The target is an Asp23/Gls24 family envelope stress response protein from a Candidatus Acetothermia bacterium.

Target sequence: MAEARVEVQLPFGRLVLRPEVLAAIVGKTVDQIEGVKLWHPKGFMGVLGGESGVELDFPEPGVISVNVKIAVMYGYPVHEVAQGVQQAVREALEGFAGVRAKEVNVYVQEVFLPELELEGGEDAAE

Starting nanobody, numbered sequentially along the chain: DVQLVESGGGLVQPGGSLRLSCAASESIAGIPTLAWYRQGPGEQRELVAVIIGSRVTIYADSVKGRFTISRDNAKNMVYLLMSNLRPEDTAVYYCNRGKKAPWGQGTQVTVSS

Structure prediction before any mutation:
């Protein structure tokens, strides 16, 4: 079985990206979006996976399809947030890795409550 | 950390318009979310508008249809175009990337007849 990976042409060769790198870009992008967290499976499966809320498919060379599971903070409009996730993920993959996302499918797995403080206001490197 | 500096506030009559600007100290092209918040006298800071990626926008119900958020990655600017202003829009307005990023000084908008 051929390993799934993405290859991008460069002037003097190629860039080869492992799925884990692409999934990390997606997960990190989602976690930077206000009112959104990357969803993680709970229990035993959650313990095993780092970026398990992200699944990638490779329909064509240099093209990926993304499935991302998210949690949305109560009070944020889910439909519009999901569109924002699609836009941010597409732009991050194109900008960071030079890969085109054919589609980004967003699965809202849960709604969470804001923490009493600090959900969007503190850049807390202390 | 990117530094964000707000400007463009002022005194305006009800029904008037203002455009707020937010200048970033470094590139915003890689920042997935940028937002405007406001804090009125004696009130909690509240979300006004969010831009996610380059063009997905979300607005608080109180400003929907009157305010427009945009970003210009080439100029490292975020804007809030405010139209049909009302006295209840009076507040200090802040630009922020969220996720506990530090707050700037803000820019005062005062809507008074």
């Amino acid at each position: 079985m051929a390993e799934a990976r993405v290859e991008v042409q460069l002037p003097f060769g190629r860039l080869v990206l492992r799925p884990e790198v692409l999934a990390a870009i997606v997960g990190k992008t989602v976690d930077q979006i206000e009112g959104v967290k990357l969803w993680h499976p709970k229990g035993f499966m959650g313990v095993l996976g780092g970026e398990s809320g992200v699944e990638l498919d490779f329909p064509e060379p240099g093209v990926i399809s993304v499935n991302v599971k998210i949690a949305v903070m109560y009070g944020y409009p889910v439909h519009e947030v999901a569109q924002g996730v699609q836009q941010a993920v597409r732009e991050a993959l194109e900008g960071f890795a030079g890969v085109r996302a054919k589609e980004v499918n967003v699965y809202v797995q849960e709604v969470f409550l804001p923490e009493l403080e600090l959900e969007g206001g503190e850049d807390a490197a202390e | 950390d990117v530094q964000l500096v707000e400007s463009g506030g002022g005194l305006v009559q009800p029904g008037g318009s203002l455009r707020l600007s937010c200048a970033a100290s470094e590139s915003i092209a890689g920042i997935p979310t940028l937002a405007w918040y406001r804090q009125g006298p004696g009130e909690q800071r509240e979300l006004v508008a969010v831009i996610i990626g380059s063009r997905v926008t979300i607005y608080a119900d109180s400003v929907k249809g009157r305010f427009t958020i945009s970003r210009d990655n080439a100029k490292n600017m975020v804007y809030l175009l405010m139209s049909n202003l009302r006295p209840e829009d009076t507040a200090v307005y802040y630009c922020n990337r969220g996720k506990k990023a530090p707050w700037g000084q803000g820019t005062q908008v005062t809507v008074s007849s």

Every structure here is computed, and every statement about binding rests on a prediction, not a measurement.

## Mutant 1: K99D

K99, in the binder's CDR3, rests against target Q32 and hydrogen-bonds to the backbone of target V36. Replacing it with aspartate is predicted to weaken binding. The mutant has no reliable pose, so its contacts are unknown. A short, negative side chain probably cannot replace lysine as a donor to the backbone, and the acidic residues nearby may repel it. The starting design remains the incumbent.

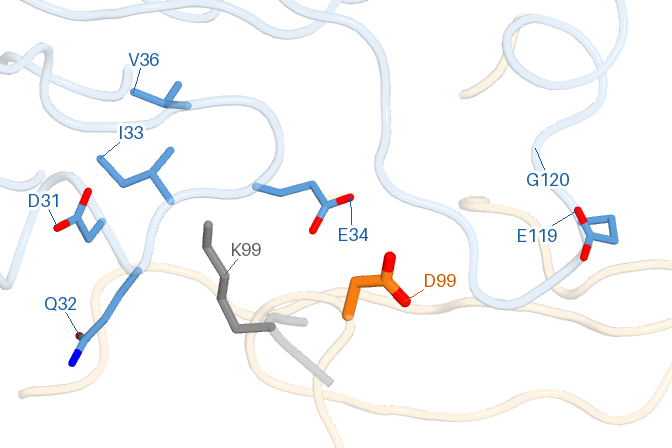
K99D, with the old side chain in gray, the new in orange and target residues in blue, including D31, Q32, E34 and V36. Here and below, any dashes link polar atoms that lie close in one sampled model; the text goes by what most predictions agree on, which may be fewer bonds.

## Mutant 2: P32V

The binder's CDR1 proline lies against T29 and Q32 on a target helix. With valine there, the modelled interaction gets much weaker, and no dependable placement emerges. Valine is similarly small and nonpolar, so what is missing may be the ring's shape or its restraint on the loop. Proline stays.

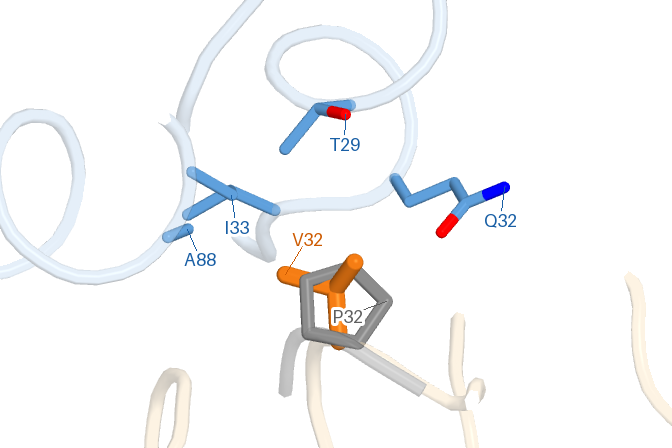
P32V beside target T29, Q32, I33 and A88.

## Mutant 3: G53D and G98F

G53 in CDR2 grazes target Q87, A88 and E91, while G98 in CDR3 just reaches target E34. Changing them to aspartate and phenylalanine sharply reduces predicted binding and leaves the pose uncertain. Either site may lack room for a side chain, and aspartate would bring negative charge near target E91. The effects cannot be separated, and neither mutation is kept.

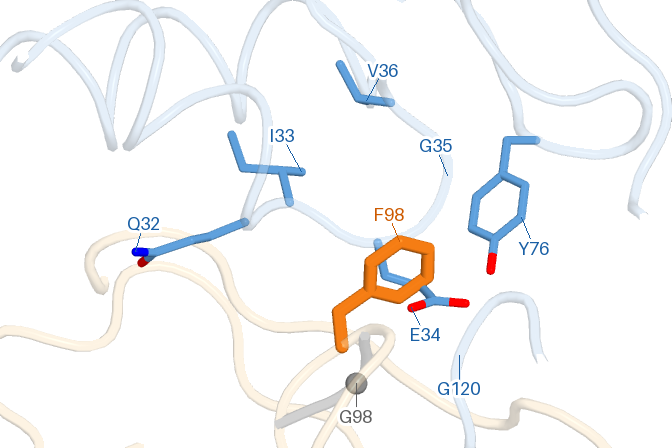
G98F laid onto the incumbent's pose, near target Q32, I33, E34 and V36.

## Mutant 4: S54I

S54 in CDR2 hydrogen-bonds to target Q87 and E91, and its backbone also bonds to E91. Isoleucine is predicted to weaken binding greatly. The model cannot settle on a pose, but a likely cause is the exchange of a small hydroxyl for a hydrocarbon that cannot satisfy these polar partners. Serine is retained.

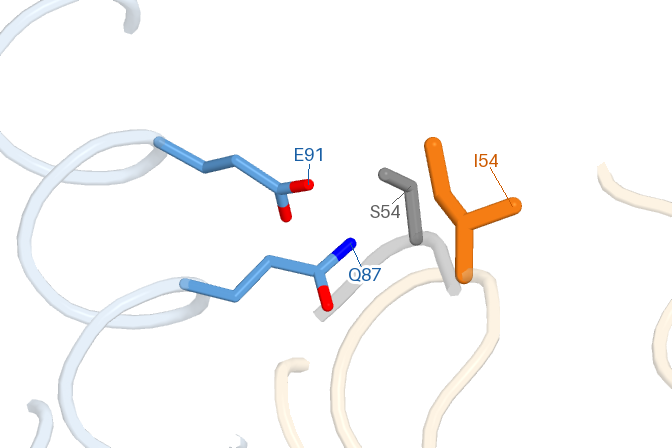
S54I with target Q87 and E91.

## Mutant 5: P32S and I58L

Serine replaces the proline that meets target T29 and Q32, and leucine replaces the CDR2 isoleucine lying across target P77, E80 and V81. Predicted binding falls steeply, with no trustworthy pose. Given the valine result, losing proline could be enough to explain this, so the mutant says little about leucine at 58. Both mutations are dropped.

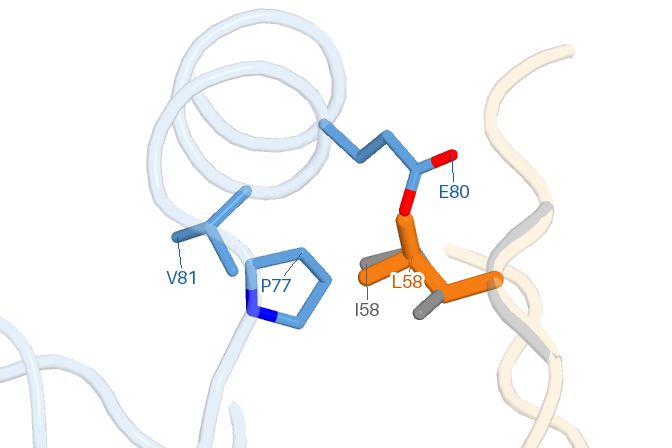
I58L laid onto the incumbent's pose, with target P77, E80 and V81.

## Mutant 6: S54L

Leucine now takes the place of the serine that bonds to target Q87 and E91. The modelled interaction gets weaker, though by less than with isoleucine, and the pose is again unresolved. Both substitutions remove the hydroxyl and add bulk, which suggests that this site suits a small polar residue. The incumbent stands.

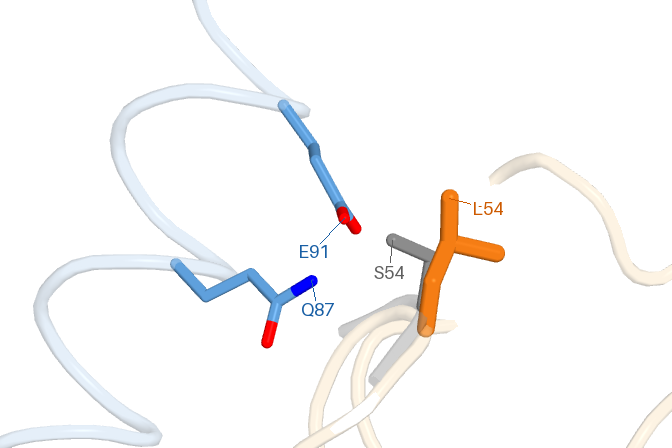
S54L next to target Q87 and E91.

## Mutant 7: T33I

The binder's T33, in CDR1, makes only glancing contact with target Q32, I33 and E34. Isoleucine here strongly reduces predicted binding, and the complex cannot be modelled with confidence. The larger side chain may crowd this target loop while offering its backbone no hydrogen bond. The mutation is not carried forward.

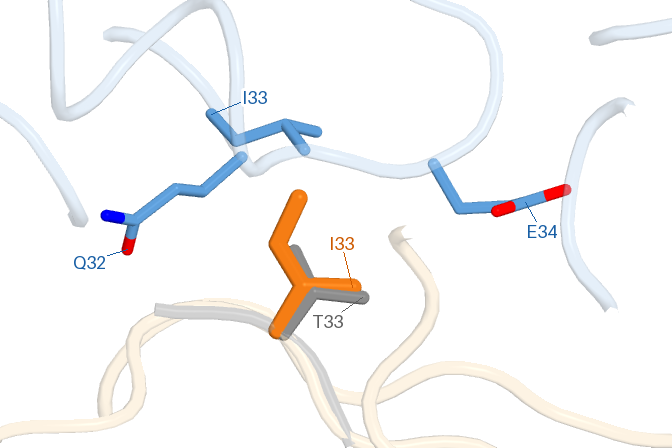
T33I laid onto the incumbent's pose, beside target Q32, I33 and E34.

## Mutant 8: P32E and A101L

P32, which contacts target T29 and Q32, becomes glutamate, and A101, a CDR3 residue with no lasting target contact, becomes leucine. Together they are predicted to weaken binding substantially. No firm pose is available. The result fits a need for proline at 32, although a contribution from leucine cannot be excluded. Neither is adopted.

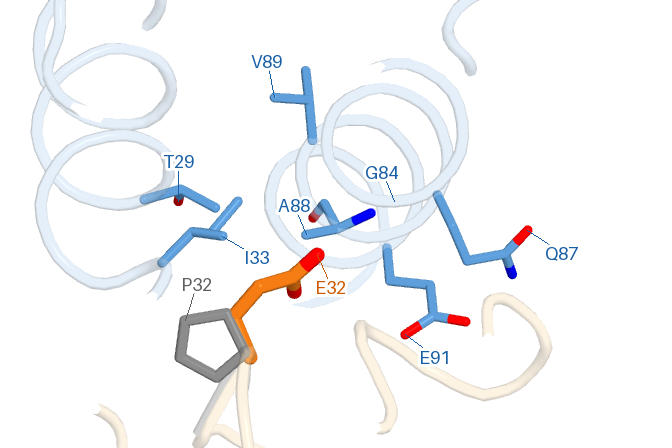
P32E laid onto the incumbent's pose, among target T29, I33, A88 and E91.

## Mutant 9: G98Q

Glutamine replaces the CDR3 glycine that brushes target E34. Predicted binding is reduced, and the binder's placement becomes unclear. This mutant isolates position 98, and suggests that the loop needs either glycine's backbone freedom or the space it leaves. Glycine stays.

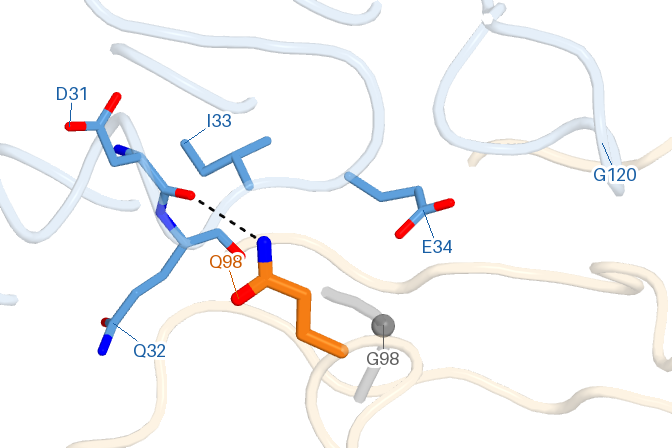
G98Q near target D31, Q32, E34 and G120.

## Mutant 10: P32Y and A101N

Tyrosine replaces the proline facing target T29 and Q32, and asparagine replaces A101, which has no regular partner on the target. The modelled interaction becomes far weaker, without a credible pose. An aromatic ring may be too large for the proline's site, but the pairing prevents a firm assignment. The starting design is still the incumbent.

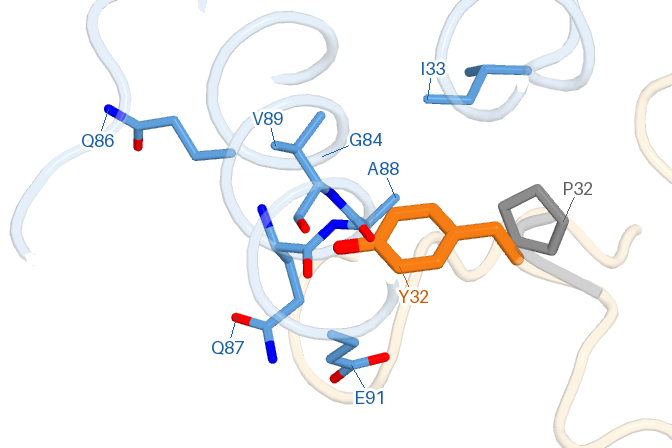
P32Y laid onto the incumbent's pose, near target I33, Q87, A88 and E91.

## Mutant 11: P102V

P102, late in CDR3, makes no consistent contact with the target. Changing it to valine is predicted to strengthen binding.

Valine makes no consistent contact either, but its neighbours shift. Binder R97 gains a hydrogen bond to target Q32, while binder K99 leaves Q32 to lie against target D31 and bond to the backbone of target I33. The benefit therefore seems indirect: removing the proline's constraint may let CDR3 settle more favorably. This mutant becomes the incumbent.

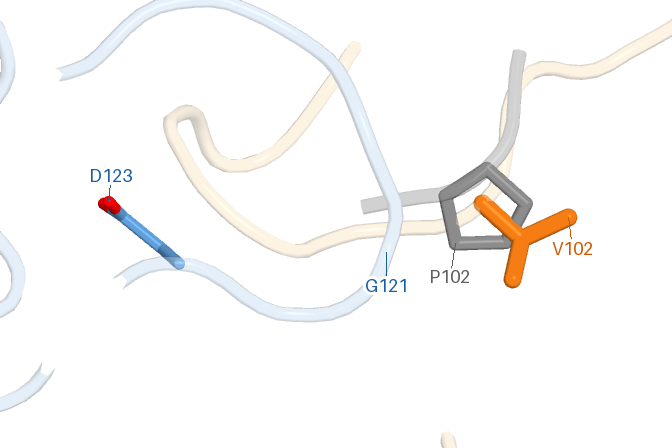
P102V with target G121 and D123.

## Mutant 12: G30L and R55T

G30 in CDR1 has no persistent target contact. R55 in CDR2 hydrogen-bonds to target Q87, but sits close to the like charge of target R90. With leucine at 30 and threonine at 55, predicted binding is greatly improved.

L30 reaches target G95 and F96, adding a nonpolar contact. T55 bonds to target Q87 through both side chain and backbone, and the backbones of binder S54 and V56 now bond to Q87 too. The S54 side chain loses its bond to Q87, and K99 loses its bond to the target I33 backbone. New hydrophobic burial, relief of charge repulsion and a closer CDR2 fit are all plausible causes, so neither mutation can be credited alone. Both join P102V in the new incumbent.

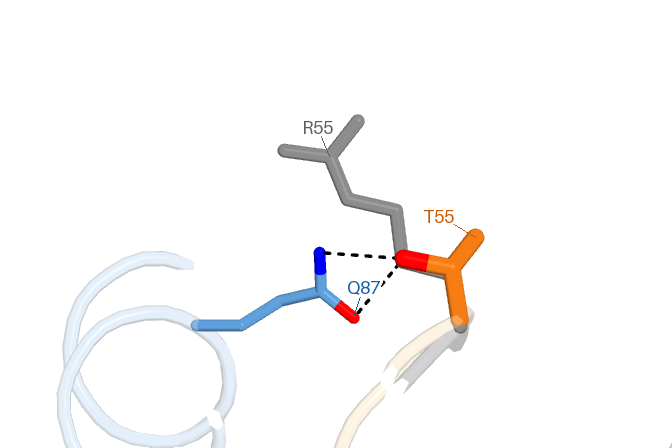
R55T beside target Q87.

## Mutant 13: G53V

Valine replaces the CDR2 glycine that skims target Q87, A88 and E91. The modelled interaction weakens markedly. V53 presses against those same residues, and binder V50 gains contact with target E34, but binder S54 loses its backbone bond to Q87 and all its hydrogen bonding to E91. A side chain at 53 probably holds the loop off the helix, which would also fit the earlier mutant containing G53D. The incumbent keeps glycine.

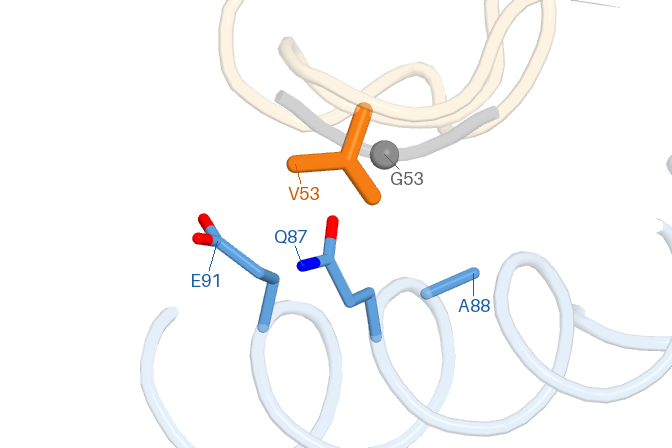
G53V against target Q87, A88 and E91.

## Mutant 14: P32N

The proline against target T29 and Q32 is changed to asparagine. Predicted binding drops by a wide margin. N32 still touches target T29 and adds a hydrogen bond to target Q32, yet the backbones of binder S54, T55 and V56 all lose their bonds to target Q87. Proline may therefore help seat CDR2 as well as CDR1, consistent with the losses in every mutant that replaces it. P32 remains.

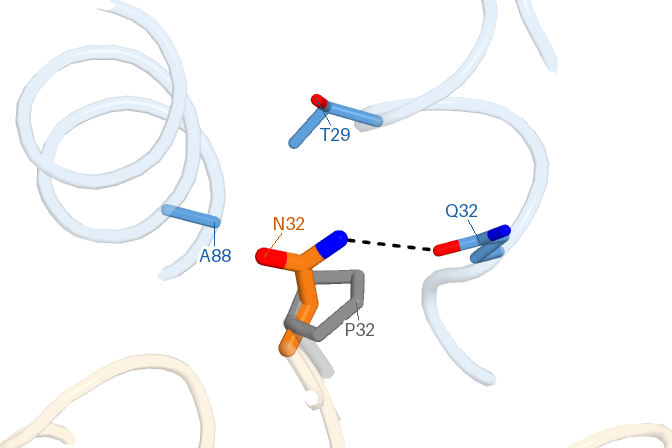
P32N with target T29, Q32 and A88.

## Mutant 15: V56Y

V56 in CDR2 nestles against target Q83, G84 and Q87, with a backbone hydrogen bond to Q87. Tyrosine is predicted to weaken binding severely, and no convincing pose results. Target G84 leaves a shallow hollow on the helix that probably suits valine but cannot take an aromatic ring. The mutation is discarded.

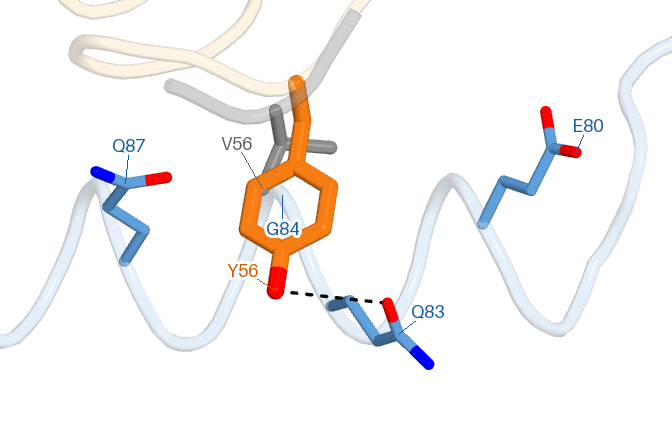
V56Y beside target E80, Q83, G84 and Q87.

## Mutant 16: I52T

I52 in CDR2 sits against target I33 and G84. With threonine, predicted binding is reduced. T52 keeps those contacts and binder V50 meets target E34, but the V56 backbone loses its bond to target Q87. A smaller, more polar residue probably fills this nonpolar site less well. Isoleucine is kept.

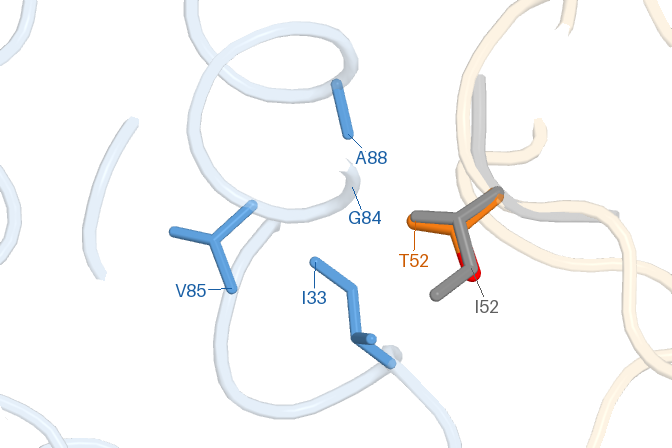
I52T among target I33, G84, V85 and A88.

## Mutant 17: T33S

In the incumbent, binder T33 leans on target I33. Trimming it to serine makes the modelled interaction stronger.

S33 preserves that contact and adds a hydrogen bond to the backbone of target E34. Binder V50 also comes against E34, while K99 gives up a backbone bond to it. Removing the methyl may let the hydroxyl approach the target's main chain. Together with the isoleucine result, this points to a tight site that prefers a small polar residue. T33S enters the incumbent.

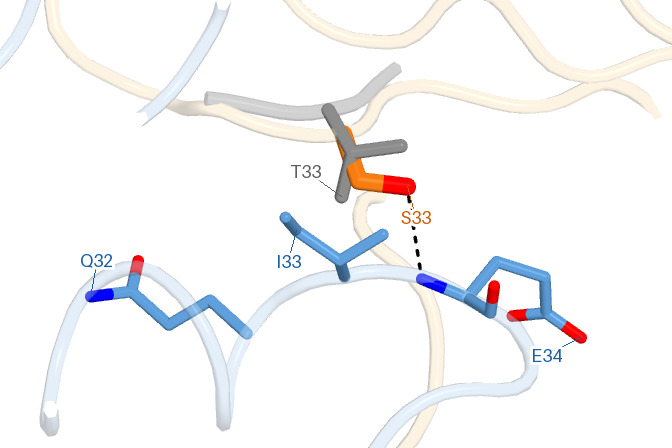
T33S with target Q32, I33 and E34.

## Mutant 18: V56I and G98R

Isoleucine replaces the valine against target Q83, G84 and Q87, and arginine replaces the glycine at the edge of target E34. Predicted binding is heavily reduced, and the pose is no longer well defined. Glutamine at 98 already weakens the prediction by itself, so arginine could be responsible despite the nearby acid. Crowding at 56 is also possible. The incumbent is unchanged.

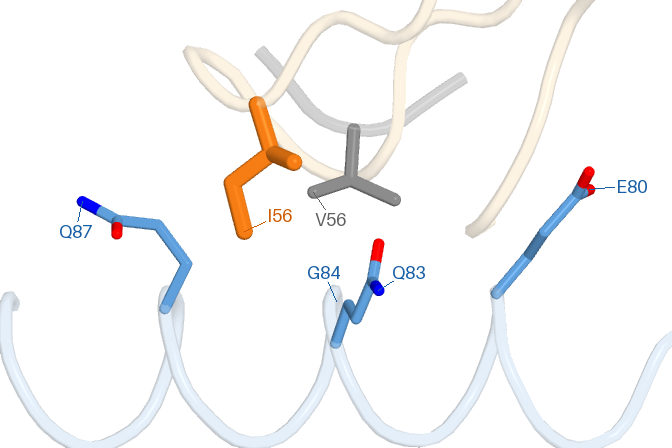
V56I near target E80, Q83, G84 and Q87.

## Mutant 19: I52Q

Glutamine replaces the isoleucine in contact with target I33 and G84. The modelled interaction gets considerably weaker. Q52 retains those contacts and bonds to the backbone of target E34, while binder V50 loses touch with E34. As with threonine, the likely cost is a polar group in a nonpolar site, which the added hydrogen bond does not repay. I52 stays.

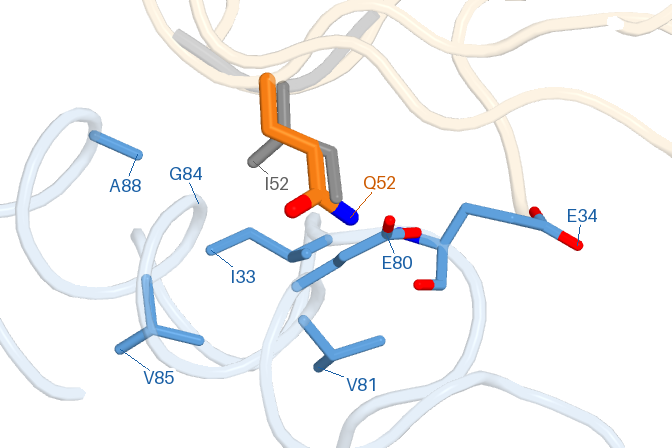
I52Q among target I33, E34, V81, G84 and V85.

## What the target favors

The best design is mutant 17, carrying G30L, T33S, R55T and P102V. Its modelled interface is confident, and its predicted binding is much stronger than that of the starting nanobody.

Final sequence: DVQLVESGGGLVQPGGSLRLSCAASESIALIPSLAWYRQGPGEQRELVAVIIGSTVTIYADSVKGRFTISRDNAKNMVYLLMSNLRPEDTAVYYCNRGKKAVWGQGTQVTVSS

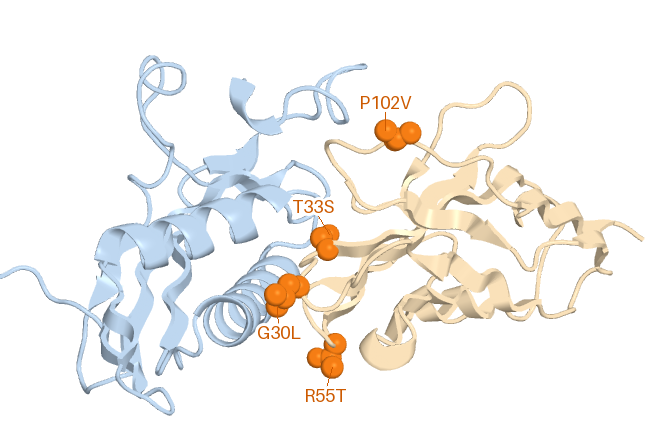
The final complex, with the target in pale blue, the binder in pale orange and side chains that differ from the start as orange spheres.

Along the target helix from E80 to E91, the predictions favor a compact, close-fitting CDR2. Nonpolar I52 and V56 cover target G84, with I52 also meeting target I33. Glycine at 53 appears to leave room for S54 and T55 to hydrogen-bond to target Q87 and E91, largely through their backbones. At the edges, binder I58 covers target P77, E80 and V81, framework L47 meets target Y76, and L30 reaches target G95 and F96. Leucine at 30 and neutral threonine at 55 are supported only as a pair.

Around target T29 to V36, the predictions favor proline at binder position 32 and a small hydroxyl at 33. Target E34 is held by binder S33, V50 and the untested framework residue Y37. In CDR3, R97 bonds to target Q32 and K99 to the backbone of target D31, V36 and G120, with glycine preferred at 98 and valine over proline at 102.

The predictions argue against replacing binder P32, adding side chains at 53 or 98, putting larger hydrophobic residues at 33 or 54, and placing an aromatic ring at 56, a polar residue at 52 or an acid at 99. A new local contact is not enough to justify a mutation, especially if it costs CDR2 its hydrogen bonds to target Q87 and E91.